# Nanobody variants against a Paraburkholderia YozE family protein

Target, a YozE family protein from Paraburkholderia: MSVNMVISFQTWIRTQTERDDPVGRLARDVSVDDRAPEGIWKANWLDYLMLRNASLVAMAAFEEAWREYRVLFLDKYR

Starting nanobody, numbered sequentially along the chain: QVQLQESGGGLVQPGGSLTLSCAASGYTSSLYESGWFRQAPGKENEGVAAINLRTGSTTYADSVKGRFTISRDNAKDTVYLRMNSLKPEDTAIYYCASLRKASIGDLLEVYWGQGTQVTVSS

This is the structural model for those sequences.
Amino acid sequence: MSVNMVISFQTWIRTQTERDDPVGRLARDVSVDDRAPEGIWKANWLDYLMLRNASLVAMAAFEEAWREYRVLFLDKYR
Amino acid sequence: QVQLQESGGGLVQPGGSLTLSCAASGYTSSLYESGWFRQAPGKENEGVAAINLRTGSTTYADSVKGRFTISRDNAKDTVYLRMNSLKPEDTAIYYCASLRKASIGDLLEVYWGQGTQVTVSS
Repeated sequence: MSVNMVISFQTWIRTQTERDDPVGRLARDVSVDDRAPEGIWKANWLDYLMLRNASLVAMAAFEEAWREYRVLFLDKYR
Repeated sequence: QVQLQESGGGLVQPGGSLTLSCAASGYTSSLYESGWFRQAPGKENEGVAAINLRTGSTTYADSVKGRFTISRDNAKDTVYLRMNSLKPEDTAIYYCASLRKASIGDLLEVYWGQGTQVTVSS
């Protein structure tokens, strides 16, 4: 049994708004939306992005951002 | 402190079914979401399914939609994963996770179980 103290993806992505890349653009778009998902579940974010009709570029940025988030905060079973 | 105990894993043939359980004990009243991750050797952790313990709202990874169902019994502090139409690709250690908002800032307390093995093979 273990416990991890982590930030949510929403909290993490809001720290990425200064990036000069597609992840930074995603971060800026998400930071102004009160409906952004909370928690640690990728599927909630995929549902949210589908509801917003996210572009292929935005979806690719999300996949990259999620991979960074998972490595930083969710790969704690090692 | 919260303790999570998974059970229900085992060996099953392709097309078979299993139901996993995750029993929570300790200070469980402020847990707001629970779900399952899985990891196969050499693969990344994958979030499989989650349920909001307050509303009952559920979400699923695309790889399991239509085959897996997550549910809760709040009276027993237990979450279930019913897995139907199992495939060899579902073989993994399945871990239960439960979330509480920490008192400090935007942090989450994520409690993890020890894992239960699911093996799907002929």

All structures and binding effects described here were computed, and none was measured.

## CDR2 and the CDR3 strand

Thr59Asn/Leu108Ile raised predicted affinity and became the template. In CDR2, Asn59 kept threonine's contacts with target Ala43 and Asn44 and also reached Asp47, plausibly because its amide extends farther along this polar helix. In CDR3, Ile108 preserved the backbone hydrogen bond to target Val6 and traded contact with Gly39 for packing against Val6. Either mutation could account for the gain.

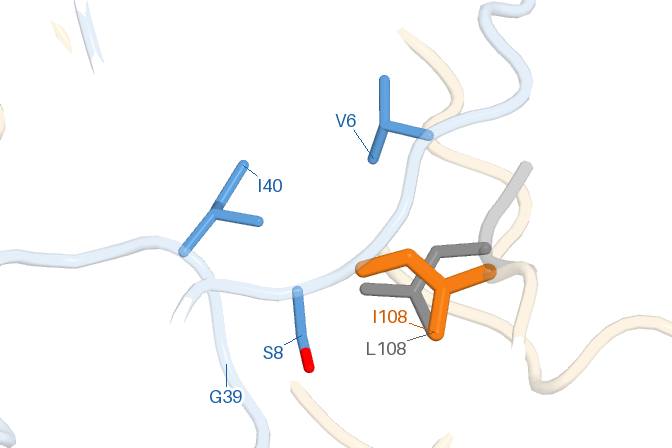
Leu108Ile near target Val6, Ser8, Gly39 and Ile40, with the old side chain gray, the new one orange and target residues blue. These views use one predicted model apiece and draw its polar contacts as dashes; only those that persist from model to model count as bonds in the text.

With Leu99Tyr/Leu107Met/Tyr111His, computed binding went down. Among these CDR3 residues, Tyr99 lost leucine's contact with target Ile40, Met107 exchanged target Ile7 for Val6, and His111 stayed against target Val3. A rigid, polar-tipped ring may fit less well than leucine beside Ile40.

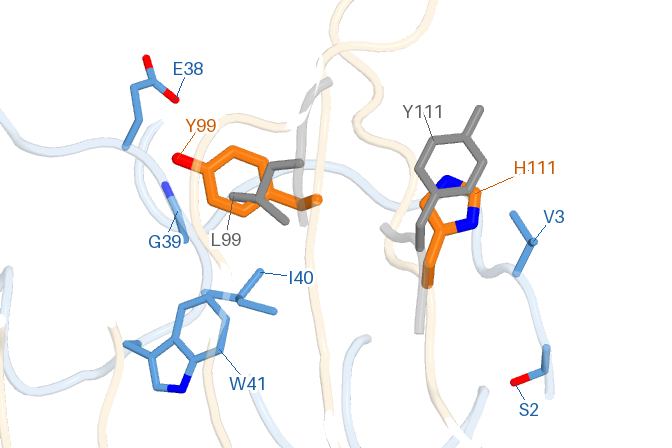
Leu99Tyr and Tyr111His with target Val3, Ile40 and Trp41.

Ser34Gly/Asn59Gly/Ile108Val was strongly disfavored by the calculation, which yielded no reliable complex. Ser34 in CDR1 had only grazed target Trp41, but the other mutations removed the amide bonded to target Asn44 and shortened the side chain beside Val6. The added glycines may also have loosened the binder.

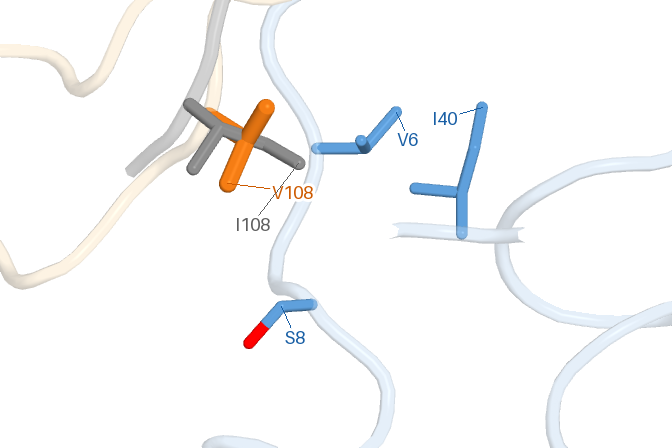
Ile108Val beside target Val6, Ser8 and Ile40.

Predicted affinity fell sharply with Glu109Phe/Val110Pro, and the binder could not be placed with confidence. Glu109 had rested against target Met5, while Val110 had paired its backbone with target Asn4. Proline lacks an amide hydrogen and constrains the chain, so it probably disrupted this strand pairing.

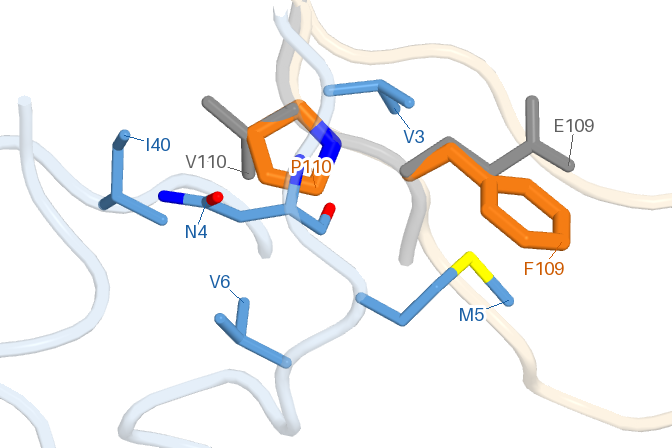
Glu109Phe/Val110Pro, overlaid on the earlier pose, along target Val3, Asn4, Met5 and Val6.

## CDR1 and the CDR3 loop

Tyr32Phe/Leu107Gly left predicted binding about the same, and the template was retained. Phe32 still lay against target Glu38 but lacked the hydroxyl that had bonded to its backbone. Gly107 gave up leucine's packing against target Met5 and Ile7. Neither interaction appeared essential, although a new contact between binder Val110 and target Val6 may have compensated.

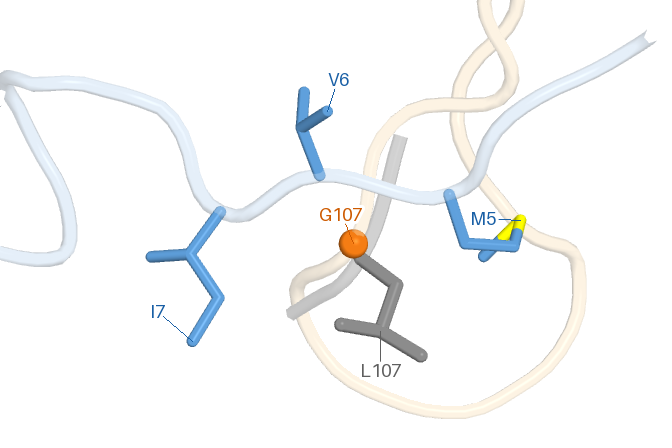
Leu107Gly beside target Met5, Val6 and Ile7.

The Tyr32Gln/Ala102Gly variant was predicted to bind more weakly. Gln32 lost the contact with target Glu38, and Gly102 lost alanine's marginal contact with target Met5. Binder Asn59 also parted from target Asp47. Since phenylalanine had been tolerated at position 32, the ring may have mattered more than the hydroxyl, though the extra glycine could also be responsible.

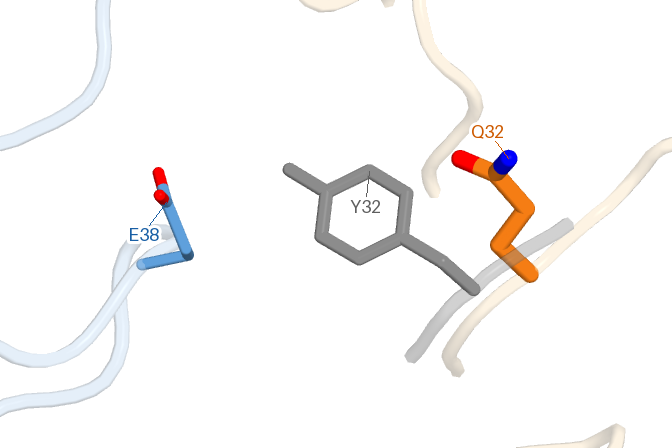
Tyr32Gln near target Glu38.

## Around the target's N-terminal strand

Computed binding went up with Val110Leu/Tyr111His, which became the new template. Leu110 kept the backbone bond to target Asn4, and its longer side chain lay against Asn4 and Val6 instead of Ile40, perhaps covering the strand better. His111, like tyrosine, contacted target Val3. Elsewhere, binder Glu33 bonded to target Trp41 and binder Asn45 to the backbone of target Leu74, while binder Tyr32 left target Glu38.

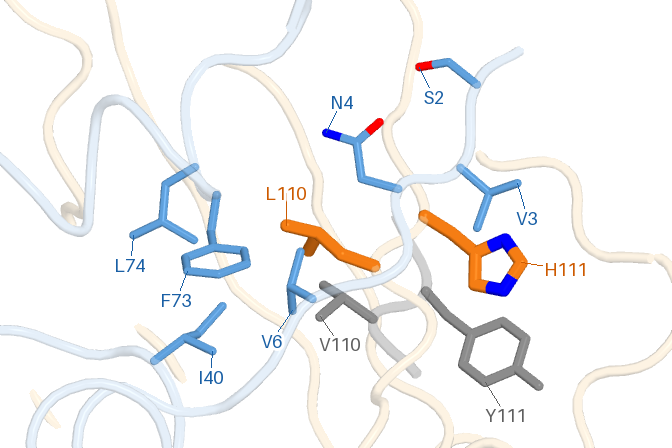
Val110Leu/Tyr111His with target Val3, Asn4, Val6 and Ile40.

Asp106Glu/Glu109Asp/Leu110Val weakened predicted binding. Glu106 only brushed target Thr11, where aspartate had packed, and the shorter Asp109 contacted target Val3 instead of Met5. Val110 returned to target Ile40, and the bonds to Trp41 and Leu74 disappeared. This reversal suggested that position 110 influenced how the whole binder was seated.

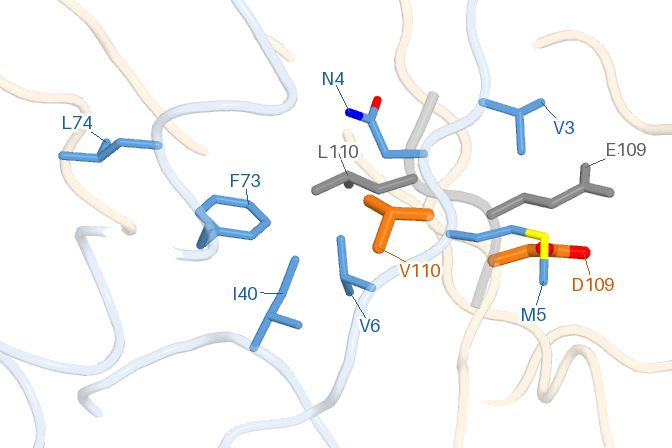
Glu109Asp and Leu110Val near target Val3, Asn4, Met5, Val6 and Ile40.

For Leu99Lys/Ile108Phe/Leu110Ile, predicted binding was far weaker, with no dependable docking arrangement. The mutations put a charge where leucine had met target Ile40, a bulky ring beside target Val6, and different branching opposite target Asn4. Any of these could have upset the nonpolar packing.

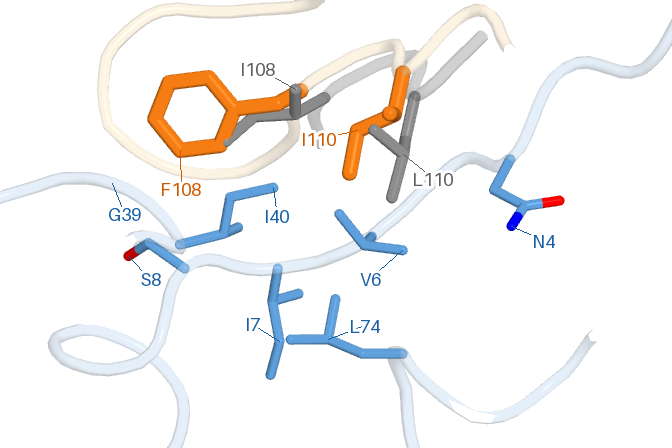
Ile108Phe and Leu110Ile near target Asn4, Val6, Ser8 and Ile40.

## The Trp41 face and the adjoining strand

Ala50Met/Arg100Pro/Leu107Met was favored by the calculation and was carried forward as the template. Met50 in CDR2 offered target Trp41 a larger nonpolar side chain, and the flexible Met107 spread from target Met5 to Val6 and Ile7. Binder Asn59 gained hydrogen bonds to target Asn44 and the Ala43 backbone. Neither residue at position 100 made a lasting contact, though proline may have stiffened CDR3. Met107 had also appeared in a disfavored variant, so its own contribution remained uncertain.

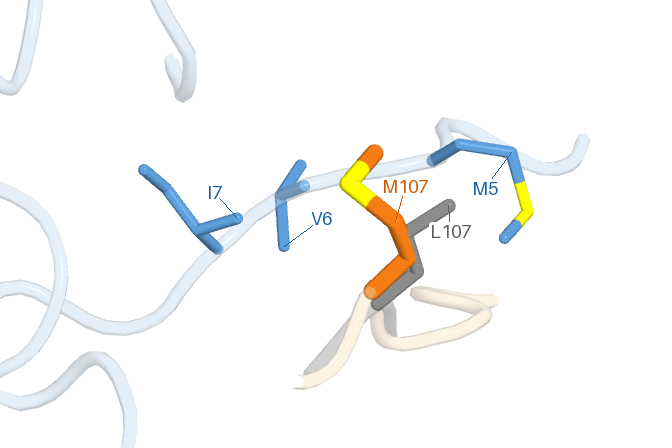
Leu107Met along target Met5, Val6 and Ile7.

Gly35Pro/Ile108Val lowered predicted affinity greatly. Pro35 in CDR1 pressed against target Trp41, which glycine had hardly touched, and binder Glu33 and Phe37 lost their interactions with that ring. Val108 kept its backbone bond to target Val6 but lost contact with Ser8. Crowding at Trp41, poorer packing at position 108, or both may explain the drop.

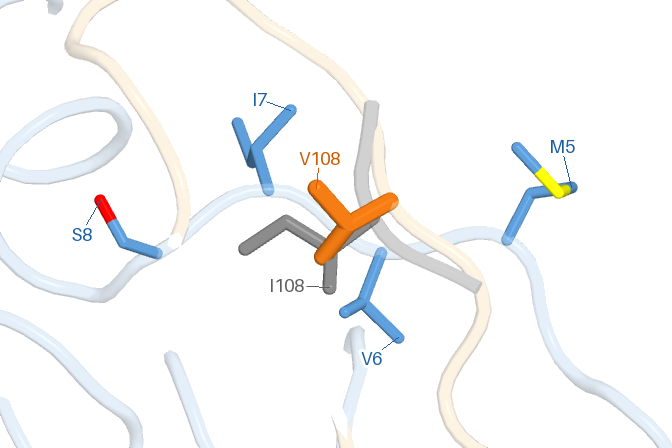
Ile108Val along target Met5, Val6, Ile7 and Ser8.

The calculation strongly disfavored Leu99Phe/Ile108Thr/Leu110Tyr and gave no trustworthy structure for the complex. Rings replaced the leucines that had contacted target Ile40, Trp41 and Val6, possibly overfilling that space. Threonine also made position 108 smaller and more polar.

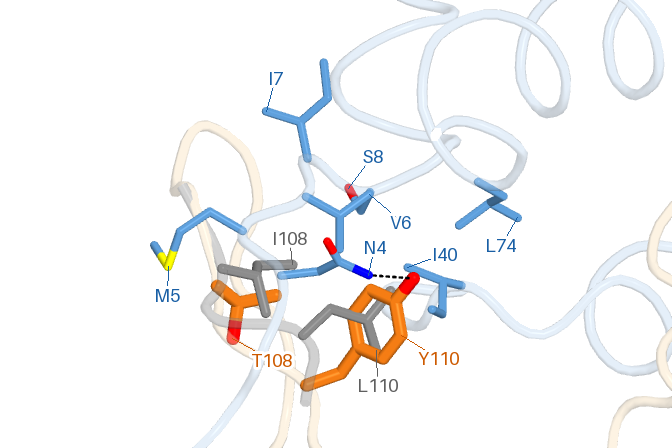
Ile108Thr and Leu110Tyr near target Asn4, Val6, Ser8 and Ile40.

Computed binding went down steeply with Glu33Leu/Met107Leu/Leu110Phe, and the binding mode was unresolved. Leu33 could not make glutamate's hydrogen bond to target Trp41, and Phe110 again placed a ring beside target Val6 and Ile40. Leu107 seemed the least likely cause, having been present in earlier templates.

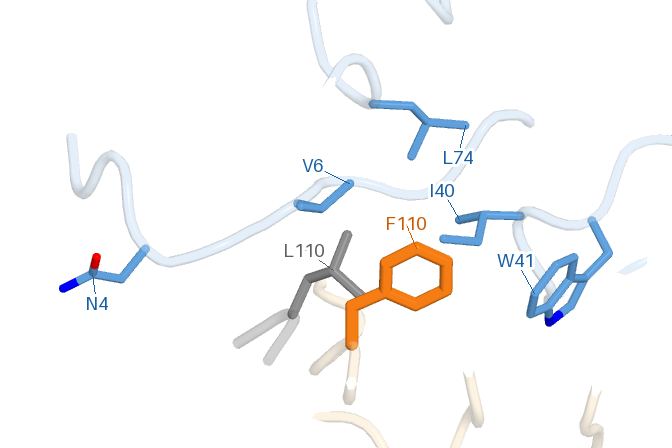
Leu110Phe among target Asn4, Val6, Ile40 and Trp41.

Asn59Arg/Ile108Arg was predicted to bind much more weakly. Arg59 formed a salt bridge with target Asp47, but the binder shifted, and Arg108 paired its backbone with target Ser8 instead of Val6 while reaching Thr11 and Glu38. Binder Glu33 and Phe37 lost their hold on target Trp41. The new polar contacts apparently did not make up for the displacement.

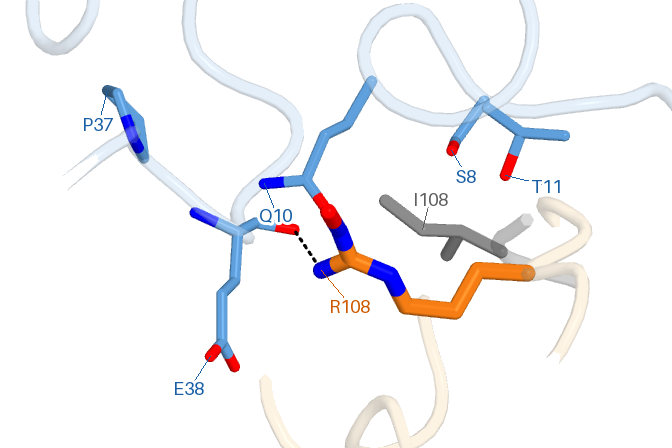
Ile108Arg with target Ser8, Thr11 and Glu38, the old binder overlaid on the new pose.

Predicted affinity fell with Met50Ala/Met107Phe. Ala50 still touched target Trp41, though with less surface to offer, and Phe107 contacted target Met5 and Ile7 but not Val6. Binder Asn59 lost its bonds to target Ala43 and Asp47. The result was consistent with a benefit from methionine at one or both positions.

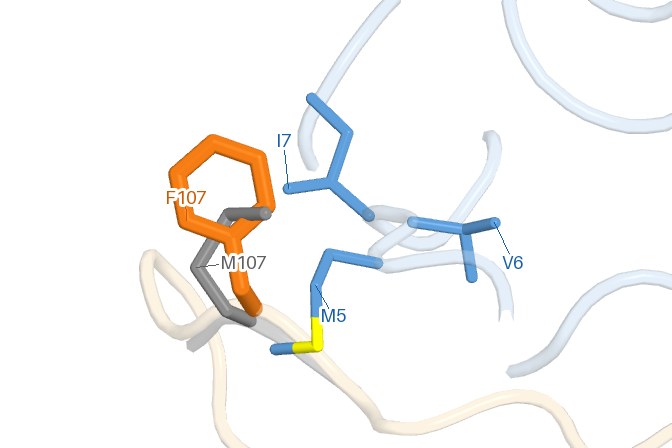
Met107Phe beside target Met5, Val6 and Ile7.

With Gly35Val/Ile108Val, predicted binding was much weaker. Val35 contacted target Ile40 and Trp41 while, as with proline, binder Glu33 and Phe37 lost Trp41. Val108 again lost target Ser8. Glycine may leave needed room for the tryptophan, but both position 35 variants also carried Val108, so the effects could not be separated.

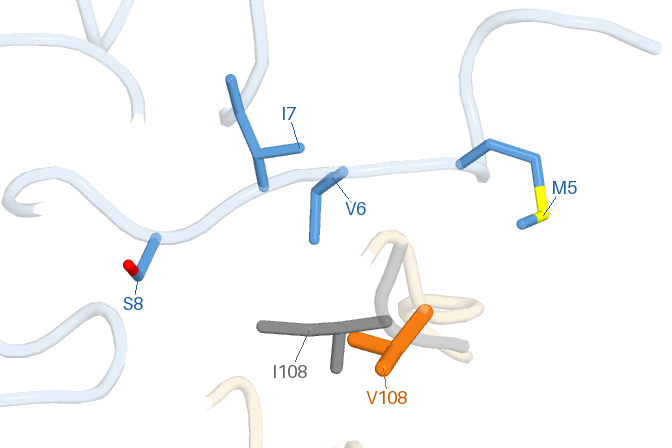
Ile108Val beside target Val6 and Ser8.

Asn59Thr/Leu110Val/His111Tyr, which restored starting residues, sent computed binding far down. Thr59 kept a hydrogen bond to target Asn44 but lacked those to Ala43 and Asp47. Val110 retained target Ile40 but lost Val6. Tyr111 contacted target Val3 just as histidine had, so the contacts revealed no preference there.

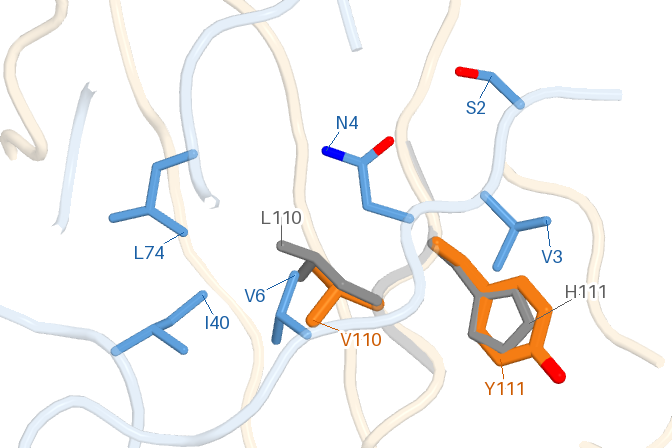
Leu110Val and His111Tyr with target Val3, Asn4, Val6 and Ile40.

## The interface as a whole

The best design carried Ala50Met/Thr59Asn/Arg100Pro/Leu107Met/Leu108Ile/Val110Leu/Tyr111His. It was predicted to bind far more tightly than the starting nanobody, with a confidently modelled interface.

Final nanobody: QVQLQESGGGLVQPGGSLTLSCAASGYTSSLYESGWFRQAPGKENEGVAMINLRTGSTNYADSVKGRFTISRDNAKDTVYLRMNSLKPEDTAIYYCASLPKASIGDMIELHWGQGTQVTVSS

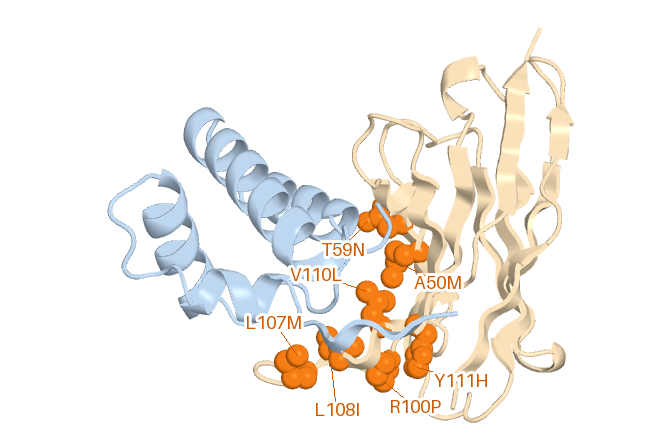
The final complex, with the target pale blue, the binder pale orange and side chains that differ from the start as orange spheres.

The predictions favored a binder that paired with the target's N-terminal strand, through backbone bonds from binder residues 108, 110 and 112 to target Val6, Asn4 and Ser2. Medium-sized aliphatic side chains suited this region: Ile108 beside target Ser8, Leu110 against Val6 and Ile40, and Leu99 against Ile40 and Trp41. Met107 covered target Met5 through Ile7, although that position was more tolerant.

Target Trp41 was best accommodated by binder Phe37 and Met50, a hydrogen bond from Glu33, and glycine at position 35. The neighboring target helix favored a compact amide, binder Asn59, bonding to Ala43, Asn44 and Asp47. A salt bridge from binder Glu44 to target Arg70 persisted but was never tested by mutation.

The calculations argued against proline within the paired strand, rings at binder positions 99, 108 or 110, smaller or charged residues at 108, and added bulk at 35. Because every variant combined mutations, these preferences remained inferences from recurring patterns.